The binder covered a mostly helical surface of a NIPSNAP family protein from Bacillaceae, together with parts of the neighbouring strands. It was a 75-residue minibinder with three helices. No measurements entered this account: every structure and every effect on binding was predicted.

Target sequence: MIYELREYVASEDKVEALHKRFKDSTLPIFEKHHIVVKGFWTDHQNPGKLVYLCQFNSIEEQKAAWRSFGSDPEWIKIKQVSEANGSLVTSMTSTLLDPVDYTPQP

Starting binder: SLDGLSGPEKIDALLKEMWDLKDAFRLDPEMASKVLRVIIKMKQMIEDGREAGMSEDEIAKRVEDEVDYFYEHIN

Folding the sequences together gives this model.
């Protein structure tokens, strides 16, 4: 079991567009590719920063999931259309996290 | 799945995947350029690995790691 914390900094003019794409398109397509999201947040002091936590069975499955998602023609079309006037995201980070044994629920 | 391919077959499949991805982004020149830069890096890694005497299997693994990293960080 491995977790991945992903942090996206939206382009200043694109915060609402990024959230709308996640709600309407990205999340349904994540389901198709077995990308399990445990939560979504914005940074309290920087609301243009979207943070979410993914769960995978292994690092190998995490790599495979992003590859299948990123090569999905459905996603590629949505990304091209939504970013026709510039990227929605200025920067992104990914942090792989191992669980510890004192987490209240598995 | 690339499982069961020889090193050279896996390298060829990875390059084809990235060329197909570049073509899929034909309406987004910025993204197509990012994919092209990955393809160029993959070709350099293959050439350097062969000159250094690496096995085709080891080269294929390194190239696949580069492709996986790209997908992790493009979305």
């Amino acid at each position: 079991m491995i977790y991945e914390l992903r942090e996206y900094v939206a382009s200043e003019d694109k915060v609402e567009a990024l959230h709308k794409r996640f709600k309407d398109s990205t999340l349904p397509i994540f389901e198709k590719h077995h990308i399990v999201v445990k939560g979504f947040w914005t940074d309290h002091q920087n609301p243009g920063k979207l943070v979410y936590l993914c769960q995978f069975n292994s690092i190998e499955e995490q790599k495979a999931a992003w590859r299948s998602f990123g090569s999905d023609p459905e996603w590629i079309k949505i990304k091209q259309v939504s970013e026709a006037n510039g990227s929605l995201v200025t920067s992104m980070t990914s942090t792989l996290l191992d669980p510890v044994d004192y987490t209240p629920q598995p | 799945s690339l499982d069961g391919l020889s090193g050279p077959e896996k390298i060829d499949a990875l390059l084809k995947e990235m060329w197909d991805l570049k073509d899929a982004f034909r309406l987004d020149p910025e993204m197509a350029s990012k994919v092209l830069r990955v393809i160029i890096k993959m070709k350099q890694m293959i050439e350097d690995g062969r000159e250094a005497g690496m096995s085709e299997d080891e080269i294929a693994k390194r190239v696949e790691d580069e492709v996986d990293y790209f997908y992790e960080h493009i979305n």

Below, target residues are marked as such, and all others belong to the binder. Each variant was built on the current lead, initially the starting binder.

## Variant 1: positions 25 and 68

Phe25, which lay against target Ile76, Lys79 and Gln80, was changed to Tyr. Asp68, which touched target Lys63 and paired with target Arg67, went to Gln. This sequence was predicted to bind about as tightly as the current lead and was set aside. Tyr25 kept the same partners, while Gln68 traded the salt bridge for a hydrogen bond to the backbone of target Lys63.

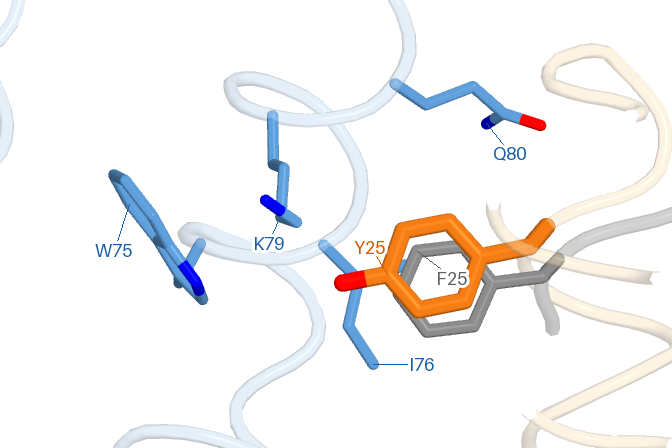
Phe25 to Tyr, with the old side chain gray, the new one orange, and target Trp75, Ile76, Lys79 and Gln80 blue. In every panel, a dashed line is a polar contact in that particular model; only those that persist from model to model count as bonds in the text.

## Variant 2: positions 28 and 68

Asp28 to His accompanied Asp68 to Gln. Asp28, in a loop, had touched target Gln80 near the like charge of target Glu83. With these edits, the target was expected to find the binder a tighter partner, and it became the current lead. His28 rested against target Lys79, Gln80 and Glu83, hydrogen-bonding to the last. Relief of charge repulsion was a plausible reason, although neither edit was tested alone.

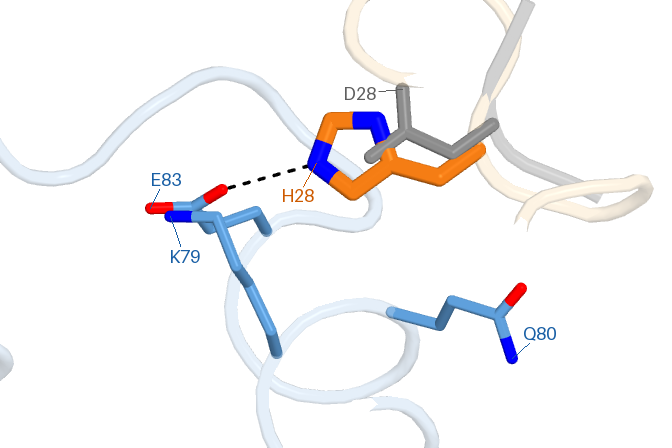
Asp28 to His beside target Lys79, Gln80 and Glu83.

## Variant 3: positions 24 and 64

Ala24 to Gln altered a contact with target Ile76, and Glu64 to Gln a salt bridge with target Arg67. Set against the current lead, the variant showed inferior predicted binding. Gln24 still met target Ile76, but Gln64 hardly reached the arginine, and Phe25 and His28 each lost some packing. The larger residue 24 may have disturbed its neighbours.

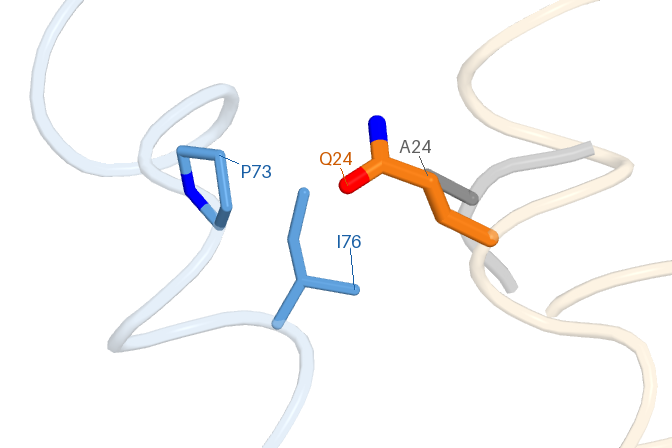
Ala24 to Gln beside target Pro73 and Ile76.

## Variant 4: positions 25, 28 and 74

Phe25 to Lys and His28 to Gln replaced the rings lying on target Lys79 and Gln80, while Ile74 to Glu changed a residue whose backbone bonded to that lysine. Binding was expected to decrease sharply. Lys25 only grazed target Ile76, Gln28 held only target Gln80, and Glu74 lost the backbone bond. Lysine probably made a poor cover for the nonpolar isoleucine.

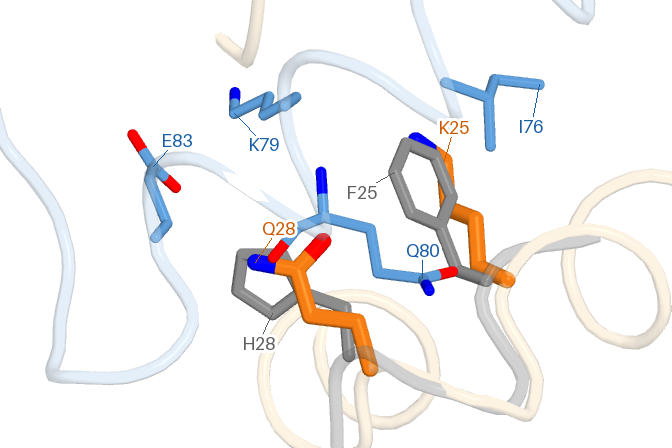
His28 to Gln and Phe25 to Lys beside target Ile76, Lys79, Gln80 and Glu83.

## Variant 5: positions 25, 71 and 72

Phe25 to Ser, over target Ile76, came with Tyr71 to Trp and Glu72 to Met in helix 3. Tyr71 had covered target Arg67, Gly70 and Ser71, and Glu72 had contacted target Arg6, Lys63 and Trp66. The modelled sequence bound far more loosely. Trp71 and Met72 both packed against the target, but Ser25 scarcely reached it, suggesting that the missing ring mattered.

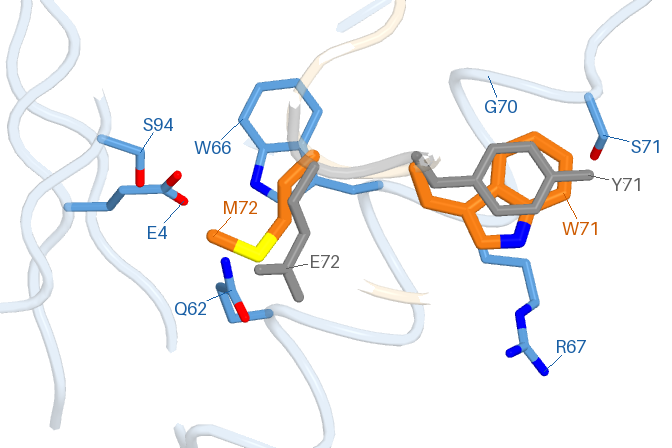
Glu72 to Met and Tyr71 to Trp beside target Gln62, Trp66, Arg67, Gly70 and Ser71.

## Variant 6: positions 25 and 26

Phe25 to Asn again replaced the ring on target Ile76, and Arg26 to Ile changed a loop residue that brushed target Gln80. The target was predicted to find this binder a much looser partner. Neither new residue made substantial contact, and Ala24, Leu27 and Met31 lost interactions, as though the ring had supported the surrounding patch.

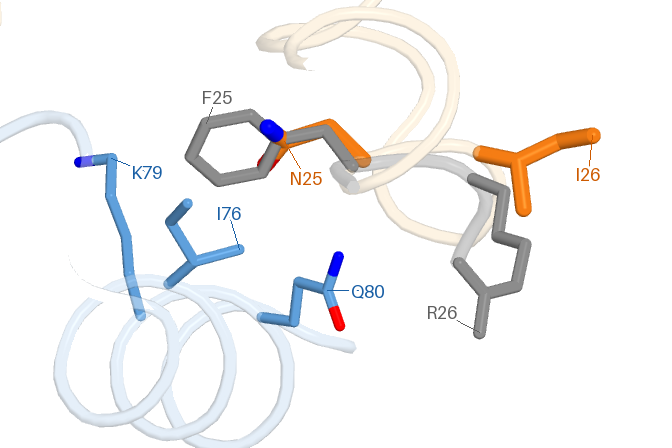
Phe25 to Asn and Arg26 to Ile beside target Ile76, Lys79 and Gln80.

## Variant 7: positions 67 and 68

Val67, which had no lasting target contact, went to Trp, and Gln68, on target Lys63, went to Tyr. Computed binding was indistinguishable from that of the current lead, which stayed. Both rings leaned on target Arg67, whose salt bridge with Glu64 disappeared, so gains and losses may have cancelled.

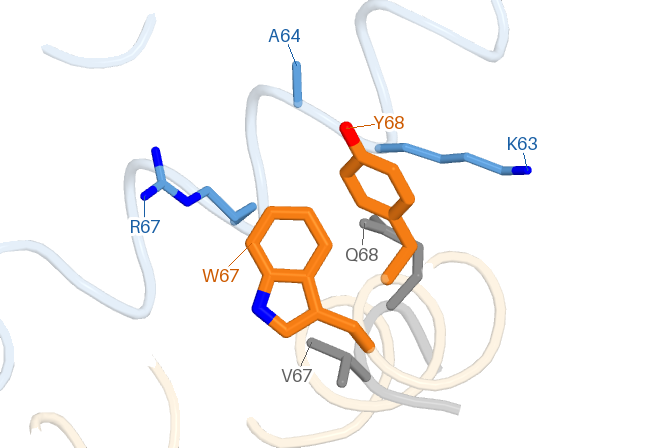
Gln68 to Tyr and Val67 to Trp beside target Lys63, Ala64 and Arg67.

## Variant 8: positions 28 and 75

His28, bonded to target Glu83, went to Asp. The terminal Asn75, which bonded to target Tyr8 and touched target Phe69, went to Ser. Predicted binding fell far below the current lead's. Ser75 found contacts with target Tyr8 and Lys79, but Asp28 put a negative charge back beside target Glu83, probably restoring the repulsion.

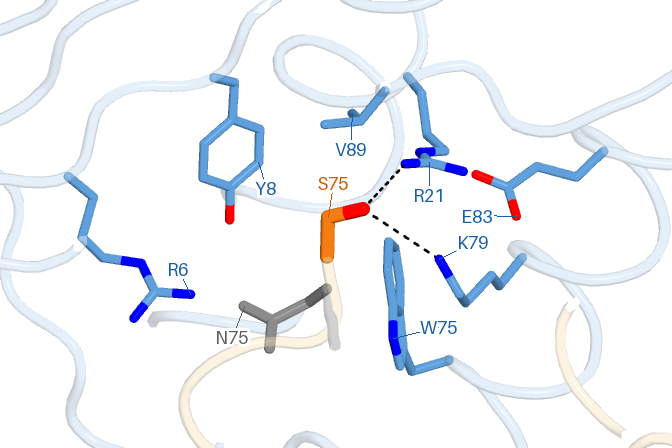
Asn75 to Ser beside target Tyr8, Trp75 and Lys79.

## Variant 9: positions 17, 30 and 75

The edits were Glu17 to Asn, Glu30 to Phe and Asn75 to Asp. Glu17 had paired with target Arg67, Glu30 had skimmed target Ser87, and Asn75 had met target Tyr8 and Phe69. The sequence was predicted to bind much more loosely. Asn17 and Phe30 made no stable contact, and target Arg67 lost its salt bridges. Asp75 paired with target Arg21 and Lys79 but approached target Glu83, and apparently could not compensate.

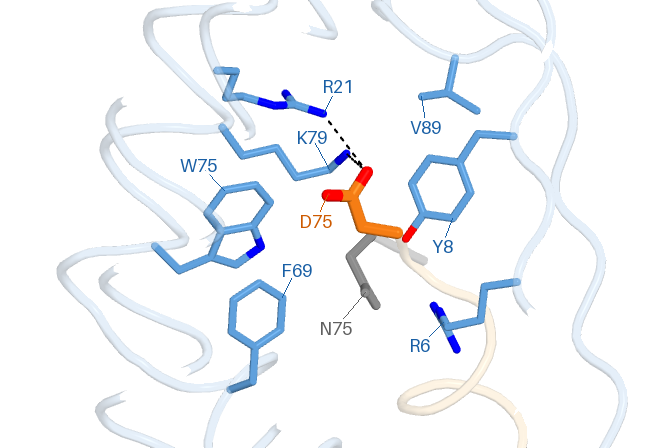
Asn75 to Asp beside target Tyr8, Arg21, Phe69, Trp75 and Lys79.

## Variant 10: positions 28 and 31

His28 to Asn and, in helix 2, Met31 to Gln changed two residues resting on target Lys79. In the model, the target found this a far looser partner. Asn28 bonded to the target backbone and Gln31 to target Glu83. These hydrogen bonds perhaps failed to replace the histidine's broader packing.

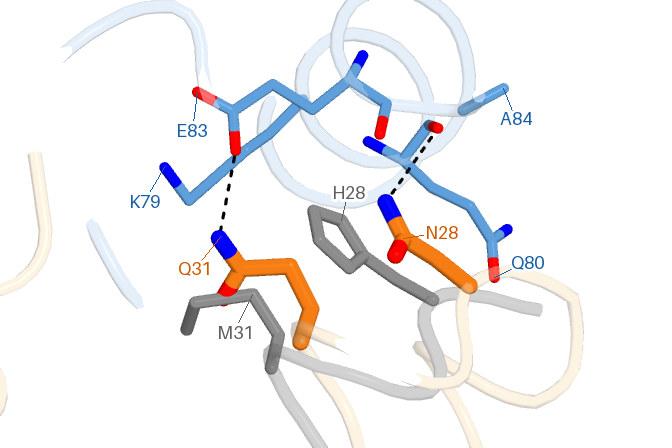
His28 to Asn and Met31 to Gln beside target Lys79, Gln80 and Glu83.

## Variant 11: positions 27 and 72

Leu27, whose backbone bonded to target Gln80, went to Gly, and Glu72, salt-bridged to target Lys63, went to Ala. Predicted binding was superior to that of the current lead, and both edits were carried forward. Gly27 and Ala72 kept their backbone bonds, to target Gln80 and Arg6 respectively, and Tyr71 regained target Trp66. Smaller side chains may have eased the fit, despite the lost salt bridge.

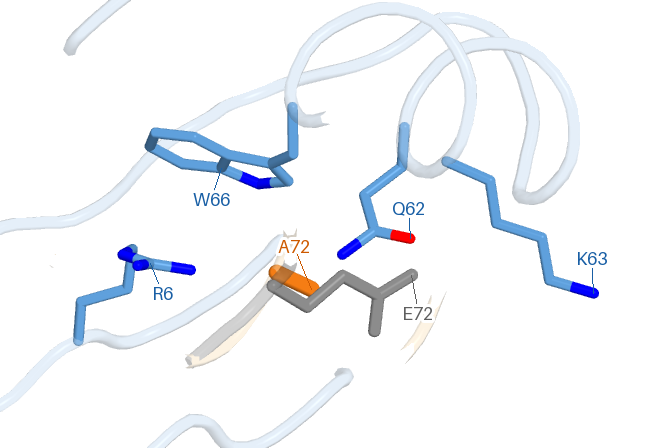
Glu72 to Ala beside target Arg6, Gln62, Lys63 and Trp66.

## Variant 12: positions 17 and 75

Glu17 to Arg reversed the charge facing target Arg67, and Asn75 to Met replaced a residue now bonded to target Tyr8, Trp75 and Lys79. Binding was expected to drop steeply. Arg17 found no steady partner, while Met75 touched target Gly70 and lost target Tyr8. Both lost polar interactions could have contributed.

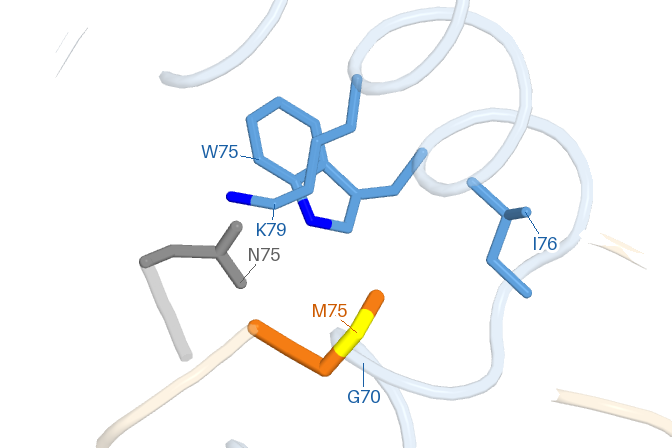
Asn75 to Met beside target Gly70, Trp75, Ile76 and Lys79, with the old binder laid onto the new pose.

## Variant 13: positions 17 and 72

Glu17, paired with target Arg67, went to Trp, and Ala72, on target Trp66, went to Met. The resulting sequence was computed to bind more loosely. Trp17 lay against the arginine and Met72 additionally reached target Gln62, but this packing seemingly did not repay the loss of the salt bridges from positions 17 and 64.

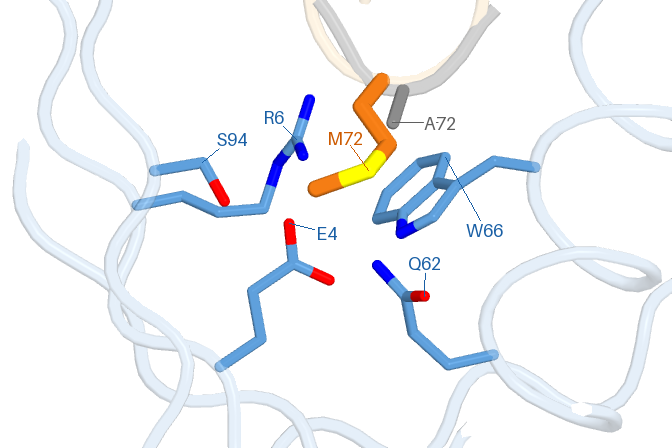
Ala72 to Met beside target Arg6, Gln62 and Trp66.

## Variant 14: positions 21 and 24

In helix 1, Leu21 went to Asn and Ala24 to Gly. Leu21 had lightly touched target Gly70, Ser71 and Ile76, and Ala24 had sat on that isoleucine. The target was expected to find this a far looser partner. The binder could not be placed reliably, leaving its contacts unknown. Lost nonpolar surface or a helix weakened by glycine were possible causes.

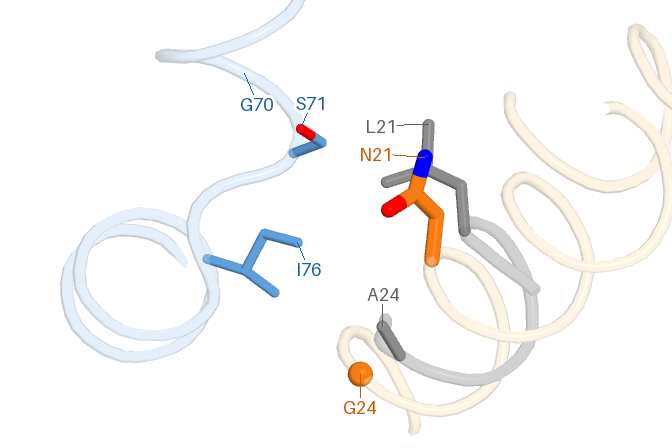
Leu21 to Asn and Ala24 to Gly with target Gly70, Ser71 and Ile76.

## Variant 15: positions 25, 64 and 74

Phe25 to Tyr came with Glu64 to Leu and Ile74 to Thr. Phe25 had covered target Ile76, Lys79 and Gln80, Glu64 had paired with target Arg67, and Ile74 by now only grazed target Lys79. Against the current lead, modelled binding was superior, and all three edits were kept. Tyr25 preserved the ring contacts, Thr74 made a backbone bond to target Lys79, and Leu64 gave up the salt bridge. Leu21 settled onto target Ile76 and His28 gained a backbone bond to target Gln80, suggesting better seating that could be credited to no single edit.

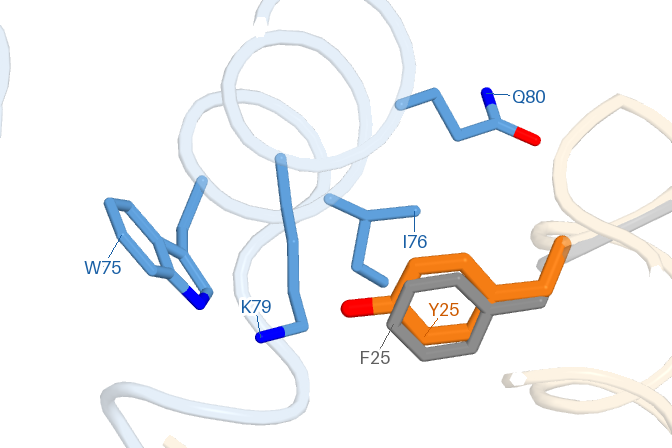
Phe25 to Tyr beside target Trp75, Ile76, Lys79 and Gln80.

## Variant 16: positions 17 and 21

Glu17 to Gly and Leu21 to Val shortened the residues contacting target Arg67 and Ile76, respectively. Predicted binding decreased greatly. Neither replacement held a contact, the binder shifted, and Gly27 and His28 lost their backbone bonds to target Gln80. The longer side chains had probably helped position helix 1.

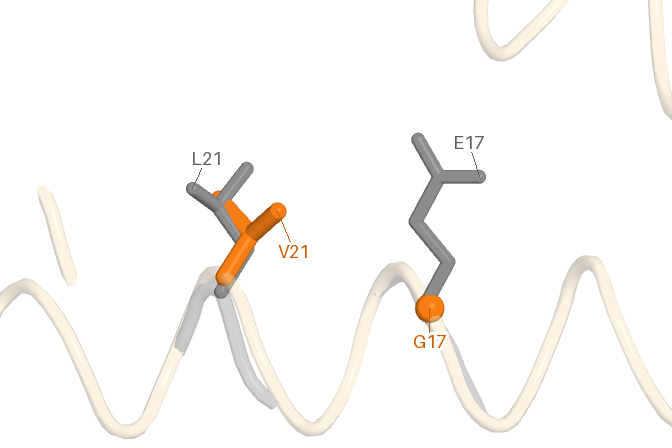
Leu21 to Val and Glu17 to Gly, with the old binder laid onto the new pose.

## Variant 17: positions 31 and 71

Met31, on target Lys79, went to Gln, and Tyr71, spanning target Trp66, Arg67, Gly70 and Ser71, went to Lys. This sequence was predicted to bind far more loosely. Gln31 kept its partner, but Lys71 lost the tryptophan and brought positive charge near the arginine. Repulsion was plausible, though Gln31, also present in variant 10, may have contributed.

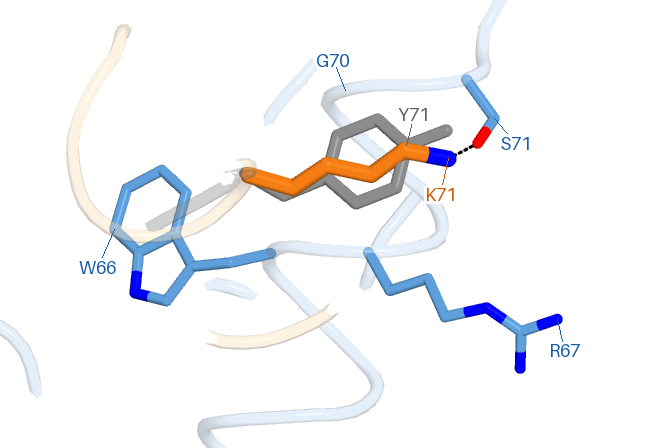
Tyr71 to Lys beside target Trp66, Arg67, Gly70 and Ser71.

## Variant 18: positions 17 and 64

Glu17, salt-bridged to target Arg67, went to Gln, and Leu64, which just brushed that arginine, went to Phe. The target was expected to find this binder a looser partner. Gln17 hydrogen-bonded to the arginine and Phe64 lay against it. Because glutamine resembles glutamate in shape, the missing charge was a likely cause.

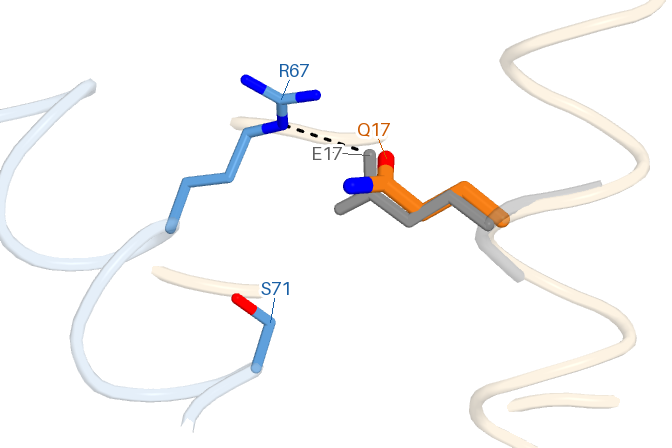
Glu17 to Gln beside target Arg67 and Ser71.

## What the predictions favored

The best design was variant 15, with a confidently modelled interface and far better predicted binding than the start. It carried Phe25 to Tyr, Leu27 to Gly, Asp28 to His, Glu64 to Leu, Asp68 to Gln, Glu72 to Ala and Ile74 to Thr.

Final binder: SLDGLSGPEKIDALLKEMWDLKDAYRGHPEMASKVLRVIIKMKQMIEDGREAGMSEDEIAKRVLDEVQYFYAHTN

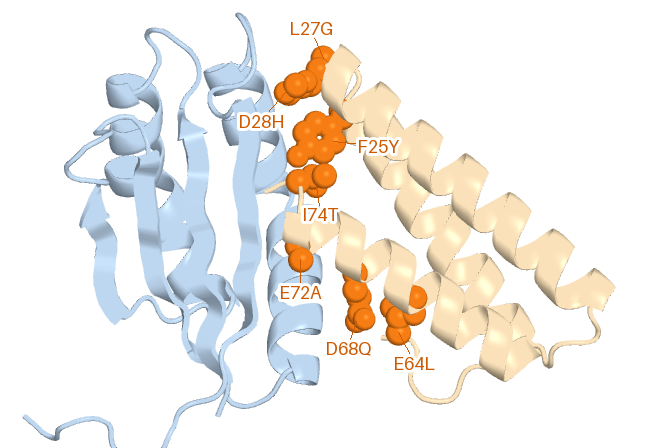
The final complex, with the target pale blue, the binder pale orange and side chains that differ from the start as orange spheres.

Since edits always came in groups, preferences at single positions remained inferences. The predictions favored an acid at 17 facing target Arg67, leucine at 21 and alanine at 24 against target Ile76, and an aromatic ring at 25 across target Ile76, Lys79 and Gln80. They also favored histidine at 28 beside target Glu83, methionine at 31 on target Lys79, and tyrosine at 71 over target Trp66 and Arg67. Small residues sufficed at 27 and 72, where the backbone made the hydrogen bonds, and asparagine at 75 suited target Tyr8, Phe69 and Trp75.

Predicted binding suffered in designs that removed the charge at 17, the ring at 25 or the asparagine at 75, trimmed 21, or placed an acid at 28 or a lysine at 71. Extra aromatic bulk around target Arg67 brought no predicted gain.